# Editing a minibinder against a Dyella protein

The target was the Activator of Hsp90 ATPase homologue 1/2-like C-terminal domain-containing protein from Dyella, possibly a single domain of it.

Target sequence: MTESLVPECFTEAVHIAAPVAAVWGALASSEHMGAWMGDPSMDVRVETTWQVGTHFVVRGVHHVPFENSGVLLAFEPMKRLAYSHLSSLSGLPEEPSSYTTLDFVMEADGHGTLLSLSACGFPTESIYRHLRFYWAGTLEVFKRYVESNA

Starting binder sequence: MNKEELIKQLEEAIKSGLFKEEEMREKAEKILEVVRNEDLNDEELSNKIIDIMSDMRDQDVALELRDFLLAGAPKSKGEKPILVIYI

Modelled complex:
């Protein structure tokens, strides 16, 4: 059946007026992620050892408690951060087809940094729509976070 | 999803002039119209809200409306948010 309109992947990108080291420092930091991924009232906490192959978990409260869990897939300082993602709010079983992959790539771009997020593998159209909507806005939040702290 | 609370929040914001930009008001009013008048389940309503916002051109305005909607609705314990965050 080819009637599904869910693409396999989407990519969103932002140009950040800061050097790659500053962008990496804000992206690959549990404390910073907790600050820019959600409103302070959500108490977002990121649990990771930053070792590829180990658990990568984001917890918080958005009216109800949530836990978004996966595995760290890539950790290449100042180049790439990738992890898999399954939200407790999806209600999906913990099996490979339920996970989405998030893949951040950065590259120096003139006097700043081009940061791209590619997200792939969407179990449902609703997950695709929500992830694309959330990350399109949150990449801009992240850009502003880095630029205000640079 | 607490649709009655969402309606109240949108009505209060529109009445108070919180949505100063024309694009923001237009989208907020469209969302209100959908919540009031269309017989949508929670997933359908959430997807429709995302569709209404998806072509907003001013990033500041879009983030402001997004933040309003993310902070809004349920004032009932145990209810899922209007927009599910997949952080």
């Amino acid at each position: 059946m080819t009637e599904s309109l869910v693409p396999e992947c989407f990519t969103e990108a932002v140009h950040i007026a800061a050097p790659v080291a500053a962008v990496w420092g804000a992206l690959a930091s549990s404390e910073h992620m907790g600050a820019w991924m959600g409103d302070p009232s959500m108490d977002v906490r990121v649990e990771t050892t930053w070792q590829v192959g180990t658990h990568f978990v984001v917890r918080g409260v958005h009216h109800v408690p949530f836990e978004n869990s996966g595995v760290l897939l890539a950790f290449e300082p100042m180049k790439r951060l990738a992890y898999s993602h399954l939200s407790s709010l999806s209600g999906l079983p913990e099996e490979p087809s339920s996970y989405t992959t998030l893949d951040f790539v950065m590259e120096a771009d003139g006097h700043g940094t081009l940061l791209s997020l590619s997200a792939c593998g969407f179990p449902t159209e609703s997950i695709y729509r929500h992830l694309r909507f959330y990350w399109a806005g949150t990449l801009e939040v992240f850009k502003r976070y880095v630029e205000s702290n640079a | 999803m607490n649709k009655e609370e969402l309606i109240k929040q949108l009505e209060e914001a529109i009445k108070s002039g919180l949505f100063k930009e024309e694009e923001m008001r237009e989208k907020a009013e469209k969302i209100l119209e959908v919540v009031r008048n269309e017989d949508l389940n929670d997933e359908e309503l959430s997807n429709k809200i995302i569709d209404i916002m998806s072509d907003m051109r001013d990033q500041d305005v879009a983030l402001e409306l997004r933040d309003f909607l993310l902070a809004g609705a349920p004032k009932s314990k145990g209810e899922k948010p209007i927009l599910v965050i997949y952080i």

All structures and outcomes described here were predicted by computer, and none was tested by experiment.

## The binder's tail and the neighbouring helices

The first candidate, I87R, changed the binder's C-terminal residue and scored far below the parent sequence, here the starting binder. I87 had nestled among the target's M37, V58, F66 and Y134, with backbone hydrogen bonds to N68 and H85. With arginine, the binder could not be placed reliably, probably because this greasy pocket could not accommodate a long, charged side chain.

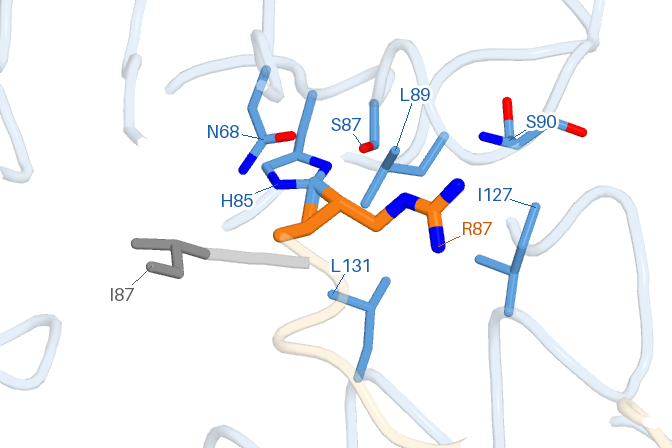
I87R near target N68, H85, I127 and L131, with the old side chain in gray, the new one in orange and target residues in blue. Dashes in these pictures mark polar contacts in a single prediction; the description keeps to bonds found in a majority of the models.

Y86E, one step back along the tail, was predicted to destabilize the complex severely. The tyrosine had rested against target H85, S87, I127, H130 and L131, and its backbone had bonded to H85. No dependable arrangement emerged with glutamate, suggesting that a small acid could not replace a broad ring on this partly nonpolar surface.

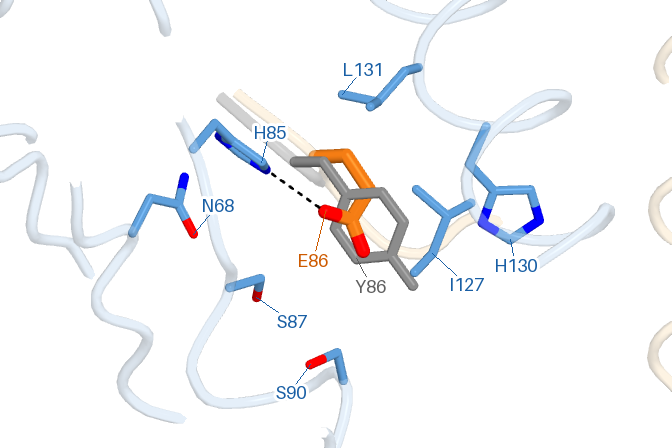
Y86E beside target H85, S87, I127, H130 and L131.

M53F+D60W, in binder helices 3 and 4, scored far below the parent sequence. M53 had touched target F133, and D60 had formed a salt bridge with target R144. With two bulky rings in their place, the binding mode became uncertain. Crowding or loss of the charge pair could have been responsible, but neither edit was tried alone.

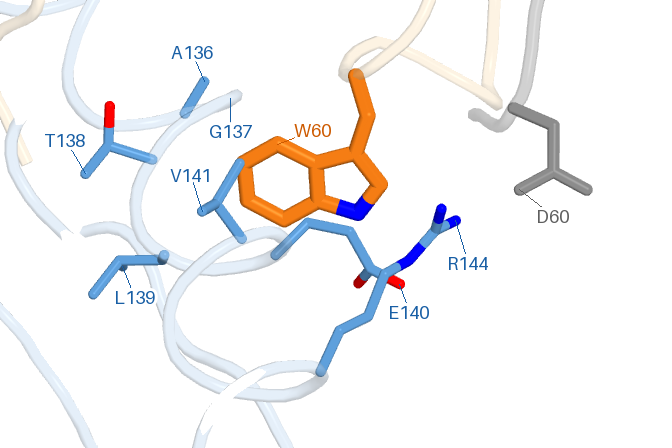
D60W, with the variant laid onto the earlier design's pose, near target E140, V141 and R144.

Back at the tail's tip, I87N was expected to hurt. Asparagine still reached target M37, V58 and Y134 and made hydrogen bonds nearby, but it lost F66. The bonds from binder S46 to target H130 and from binder Y86 to target H85 also disappeared. Polar contacts seemed a poor substitute for hydrophobic filling of this pocket.

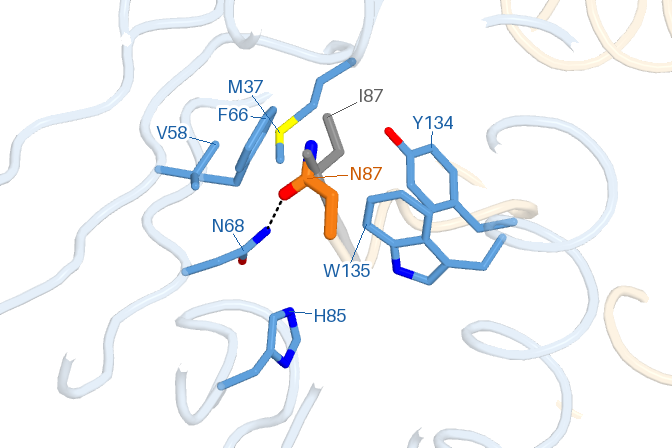
I87N among target M37, V58, F66, N68 and Y134.

The candidate carrying V84Y scored below the parent sequence. Both side chains at this tail position leaned on target L89, so the larger ring found no new partner. Binder L70 gained packing against target H62 while binder Y86 lost it against target H85, which may reflect a less comfortably seated tail.

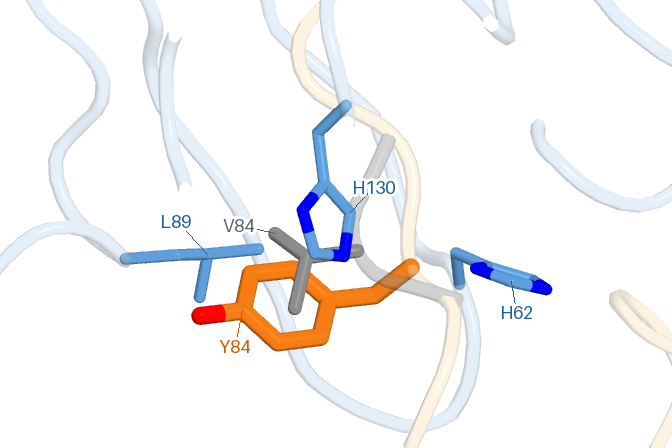
V84Y with target H62, L89 and H130.

Q59R+I87V was predicted to destabilize the complex. In helix 4, R59 touched target E140 as glutamine had, and in the tail V87 kept all of isoleucine's partners, so the contacts did not explain the result. Valine, one carbon smaller, may have filled the pocket less well, though its effect could not be separated from that of Q59R.

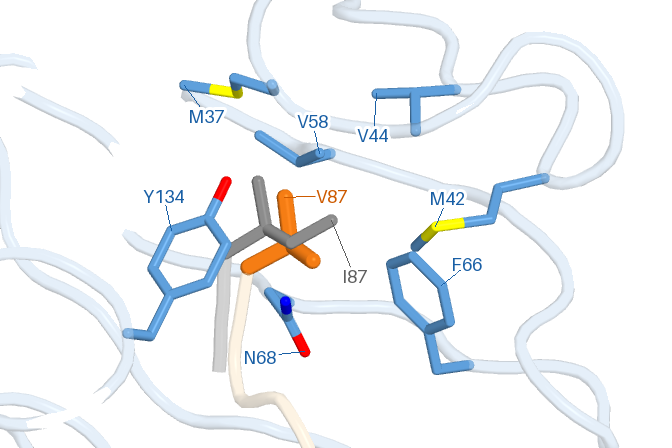
I87V surrounded by target M37, V58, F66 and Y134.

## Around target R129 and H63

N47F, in helix 3, scored above the parent sequence. Asparagine had touched only target R129, whereas phenylalanine spread across E125, S126 and R129 and added a backbone hydrogen bond to R129. A ring can lie against the carbon portions of polar side chains, and this wider coverage apparently outweighed the loss of hydrogen bonds from binder S46 and Y86. N47F was carried forward.

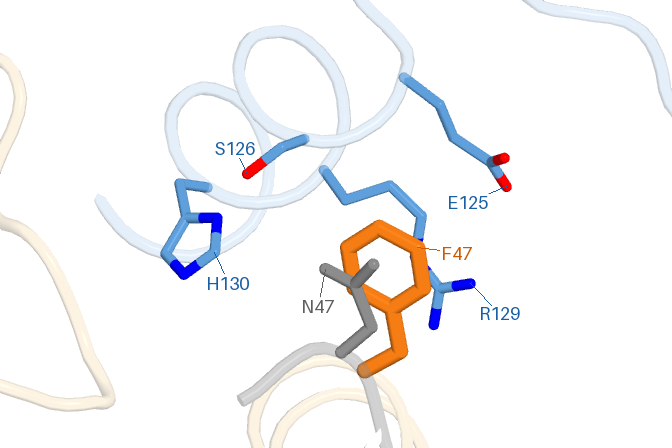
N47F alongside target E125, S126, R129 and H130.

Together, A73L+K80I were expected to hurt. A73 in helix 4 had sat against target H63, and K80 in the following loop had hydrogen-bonded to the backbone of target L89. Leucine only grazed H63, and isoleucine, whose side chain cannot donate a hydrogen bond, merely brushed target V64 and L89. Either weakened contact could have accounted for the decline.

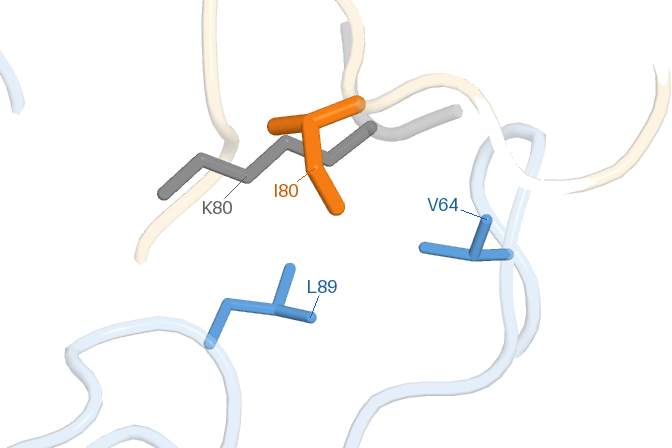
K80I near target V64 and L89.

D51Q+P74H scored far below the parent sequence. In helix 3, D51 had formed a salt bridge with target R129, while neutral glutamine held no lasting contact. In helix 4, position 74 shifted from target H63 to H62. Binder F47 also lost target E125 and S126, so the salt bridge may have been holding helix 3 in place, although the histidine could have contributed.

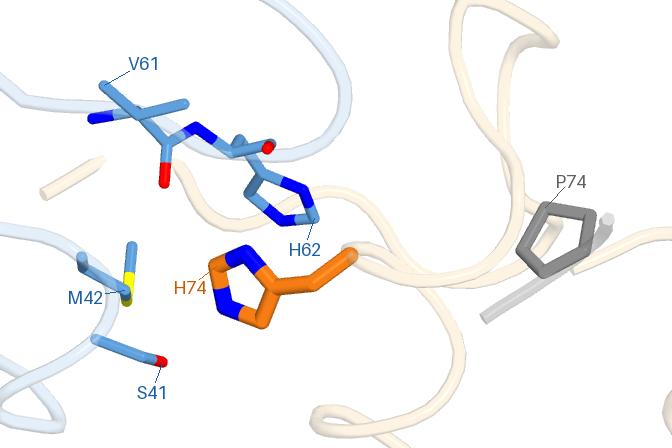
P74H, with the old binder laid onto the new pose, near target S41, M42, V61 and H62.

## Along the target's helical face, from S126 to R144

L63Y was predicted to destabilize the complex greatly. This helix 4 leucine had fitted against target G137, E140 and V141, and with tyrosine no trustworthy placement was found. Glycine lets a neighbouring helix approach closely, which probably left too little room for a long, rigid ring.

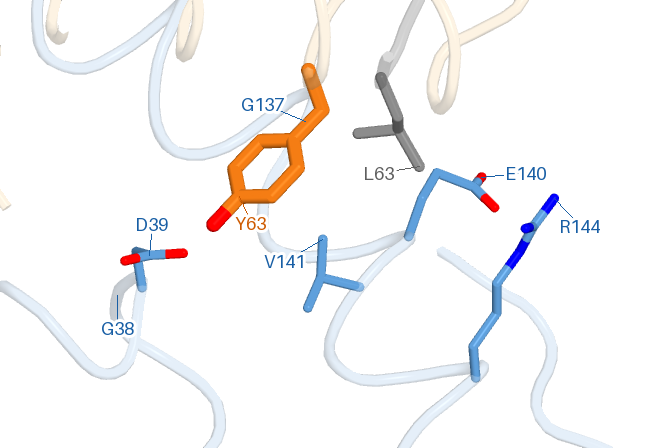
L63Y facing target G137, E140, V141 and R144.

The tail edit V84E was expected to help. Valine's contact with target L89 gave way to a hydrogen bond from the E84 backbone to target H130, while binder F47, L70 and P81 each gave up an interaction. Because the new bond did not use the side chain, it explained the gain only partly. Given the result with tyrosine, the position may have suited a flexible, charged residue better than a hydrophobic one. V84E joined N47F in the parent sequence.

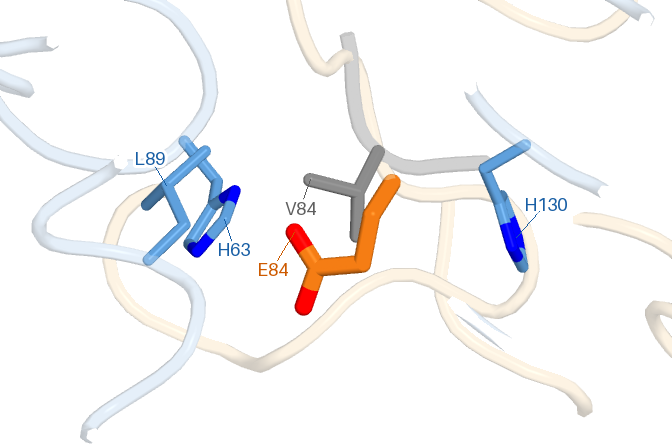
V84E with target H63, L89 and H130.

With F47W, the candidate scored far below the parent sequence. Tryptophan covered the same target residues, E125, S126 and R129, but binder R66 and L70 lost their packing against target Y134, and binder E84 lost its bond to target H130. Binder D60 also came close to the like-charged target E140. Phenylalanine had improved on asparagine, but the still larger ring may have nudged the whole binder out of position.

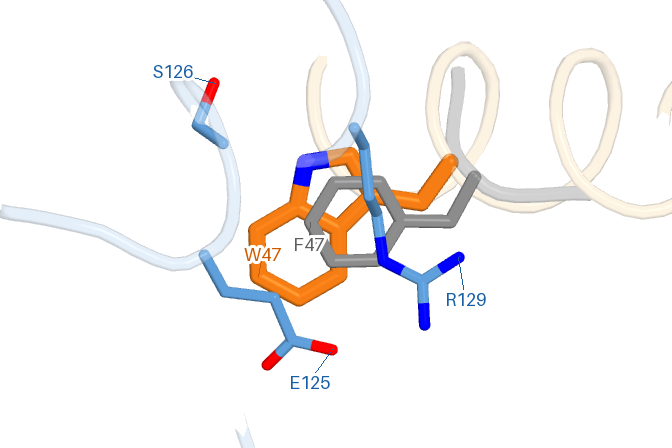
F47W against target E125, S126 and R129.

E43K, a turn earlier in helix 3, was expected to hurt badly. Glutamate had only skimmed target S126, and lysine found no stable partner. The same contacts with target Y134 and H130 were lost as with F47W. So faint a local contact hardly explained so large a drop, though a positive charge may have been unwelcome in the vicinity of target R129.

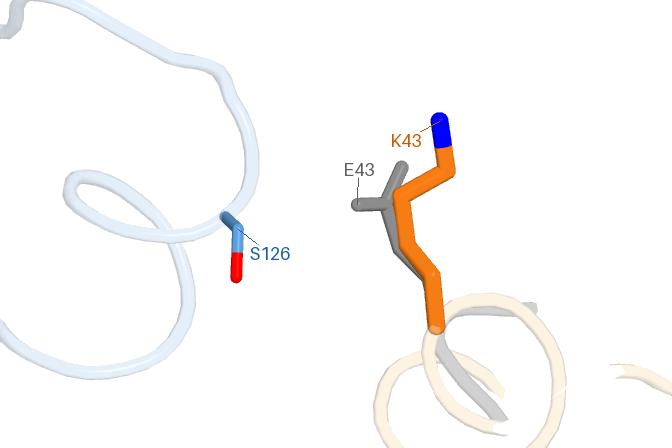
E43K near target S126.

S54E+P74Q was predicted to stabilize the complex. Neither position had been in consistent contact with the target in the parent sequence. E54 now reached from helix 3 to form a salt bridge with target R132, Q74 remained unengaged, and binder E84 settled against target H130. The new charge pair was the likelier cause, but no candidate isolated it. Both edits were kept.

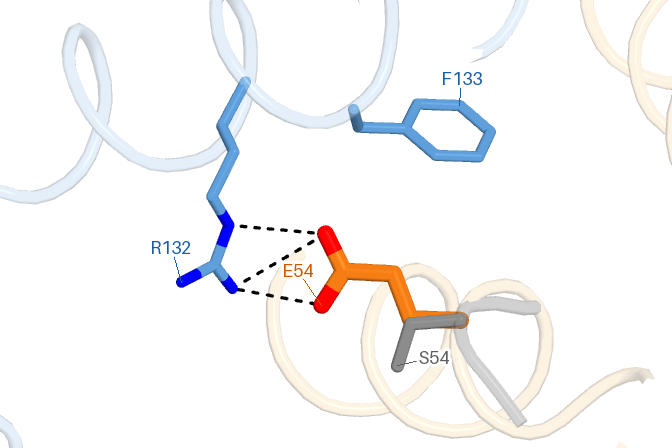
S54E beside target R132 and F133.

The helix 3 pair E43D+I50Y scored far below the parent sequence. D43 remained at the margin of target S126. Y50 kept isoleucine's contacts with target R129, H130 and F133 and added a hydrogen bond to H130. Elsewhere, binder Q74 gained hydrogen bonds, but R66 and L70 lost packing against target Y134, and the bond from binder E84 to target H130 broke. Tyrosine's bulk may have shifted the binder, though the shorter acid could have shared the blame.

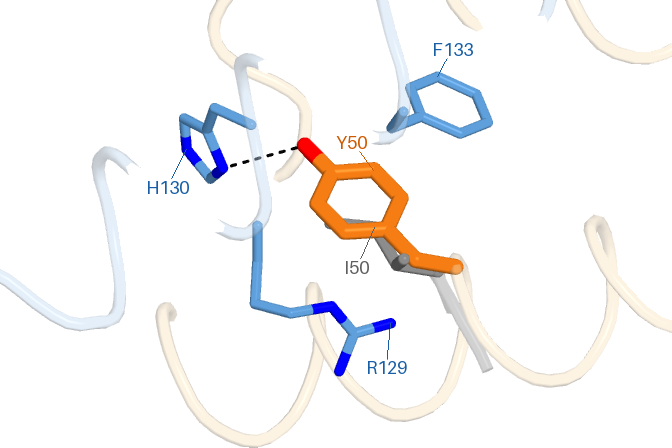
I50Y against target R129, H130 and F133.

## The target's H62 loop and nearby aromatic rings

P81I, in the loop leading to the binder's tail, was expected to hurt. Isoleucine touched target H63 just as proline had, and the more distant contacts rearranged as they had with E43D+I50Y. Proline restricts the backbone, so its value may have lain in shaping the loop.

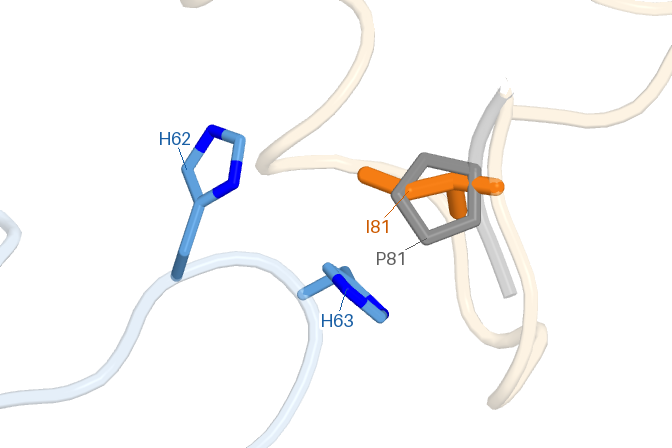
P81I next to target H62 and H63.

M53V+L70Y scored above the parent sequence, and both edits were retained. V53 in helix 3 still touched target F133. Y70 in helix 4 kept the backbone bond to target H62 but lay against F133 instead of Y134. Binder E54 also reached F133, and binder Q74 bonded to target S41. A smaller side chain paired with a larger one may have enclosed F133 better, though their separate effects were unknown. The gain came even though binder D60 approached target E140, binder R66 lost packing against target Y134, and binder E84 left target H130. Those changes alone were therefore unlikely to explain the earlier declines.

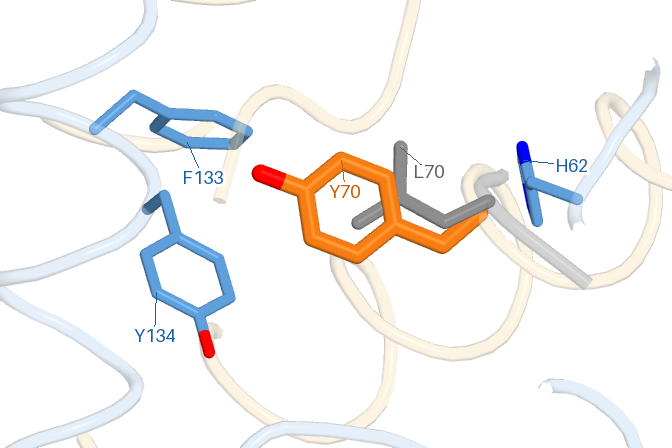
L70Y with target H62, F133 and Y134.

## The interface as a whole

The best design carried N47F+M53V+S54E+L70Y+P74Q+V84E. It scored far above the starting binder, and its interface was predicted with confidence.

Final binder sequence: MNKEELIKQLEEAIKSGLFKEEEMREKAEKILEVVRNEDLNDEELSFKIIDIVEDMRDQDVALELRDFLYAGAQKSKGEKPILEIYI

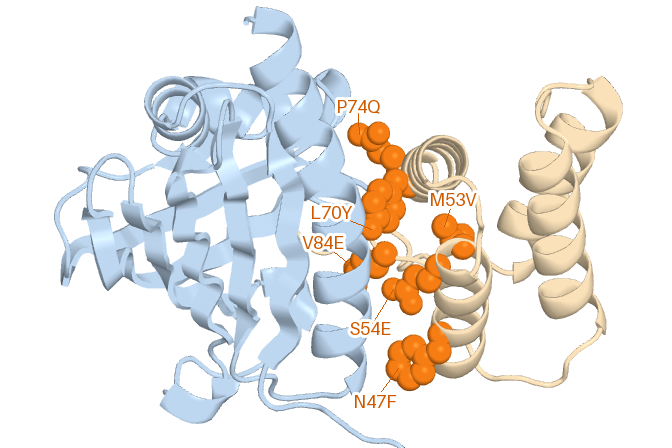
The whole final complex, with the target in pale blue, the binder in pale orange and side chains that differ from the start as orange spheres.

In the binder's tail, the predictions favored hydrophobic anchors: I85 against target M42, H62 and Y134, Y86 against target I127, H130 and L131, and I87 against target M37, M42 and Y134. Leading into these, they preferred proline at 81 and glutamate at 84.

In helix 3, they favored phenylalanine at 47 and compact, branched side chains at 50 and 53, with acids at 51 and 54 facing target R129 and R132. In helix 4, the best design placed Y70 on target F133, L63 over target G137 and D60 opposite target R144, while R66 and Q74 supplied hydrogen bonds to target T138 and S41. Of these helical positions, only 47 and 63 were tested by single edits, and R66 was never varied.

The predictions disfavored charged or polar replacements for the tail anchors at 86 and 87, lysine at 43, and oversized rings such as tryptophan at 47 or tyrosine at 63 and 84. Paired edits that removed an acid from a target arginine also fared very poorly.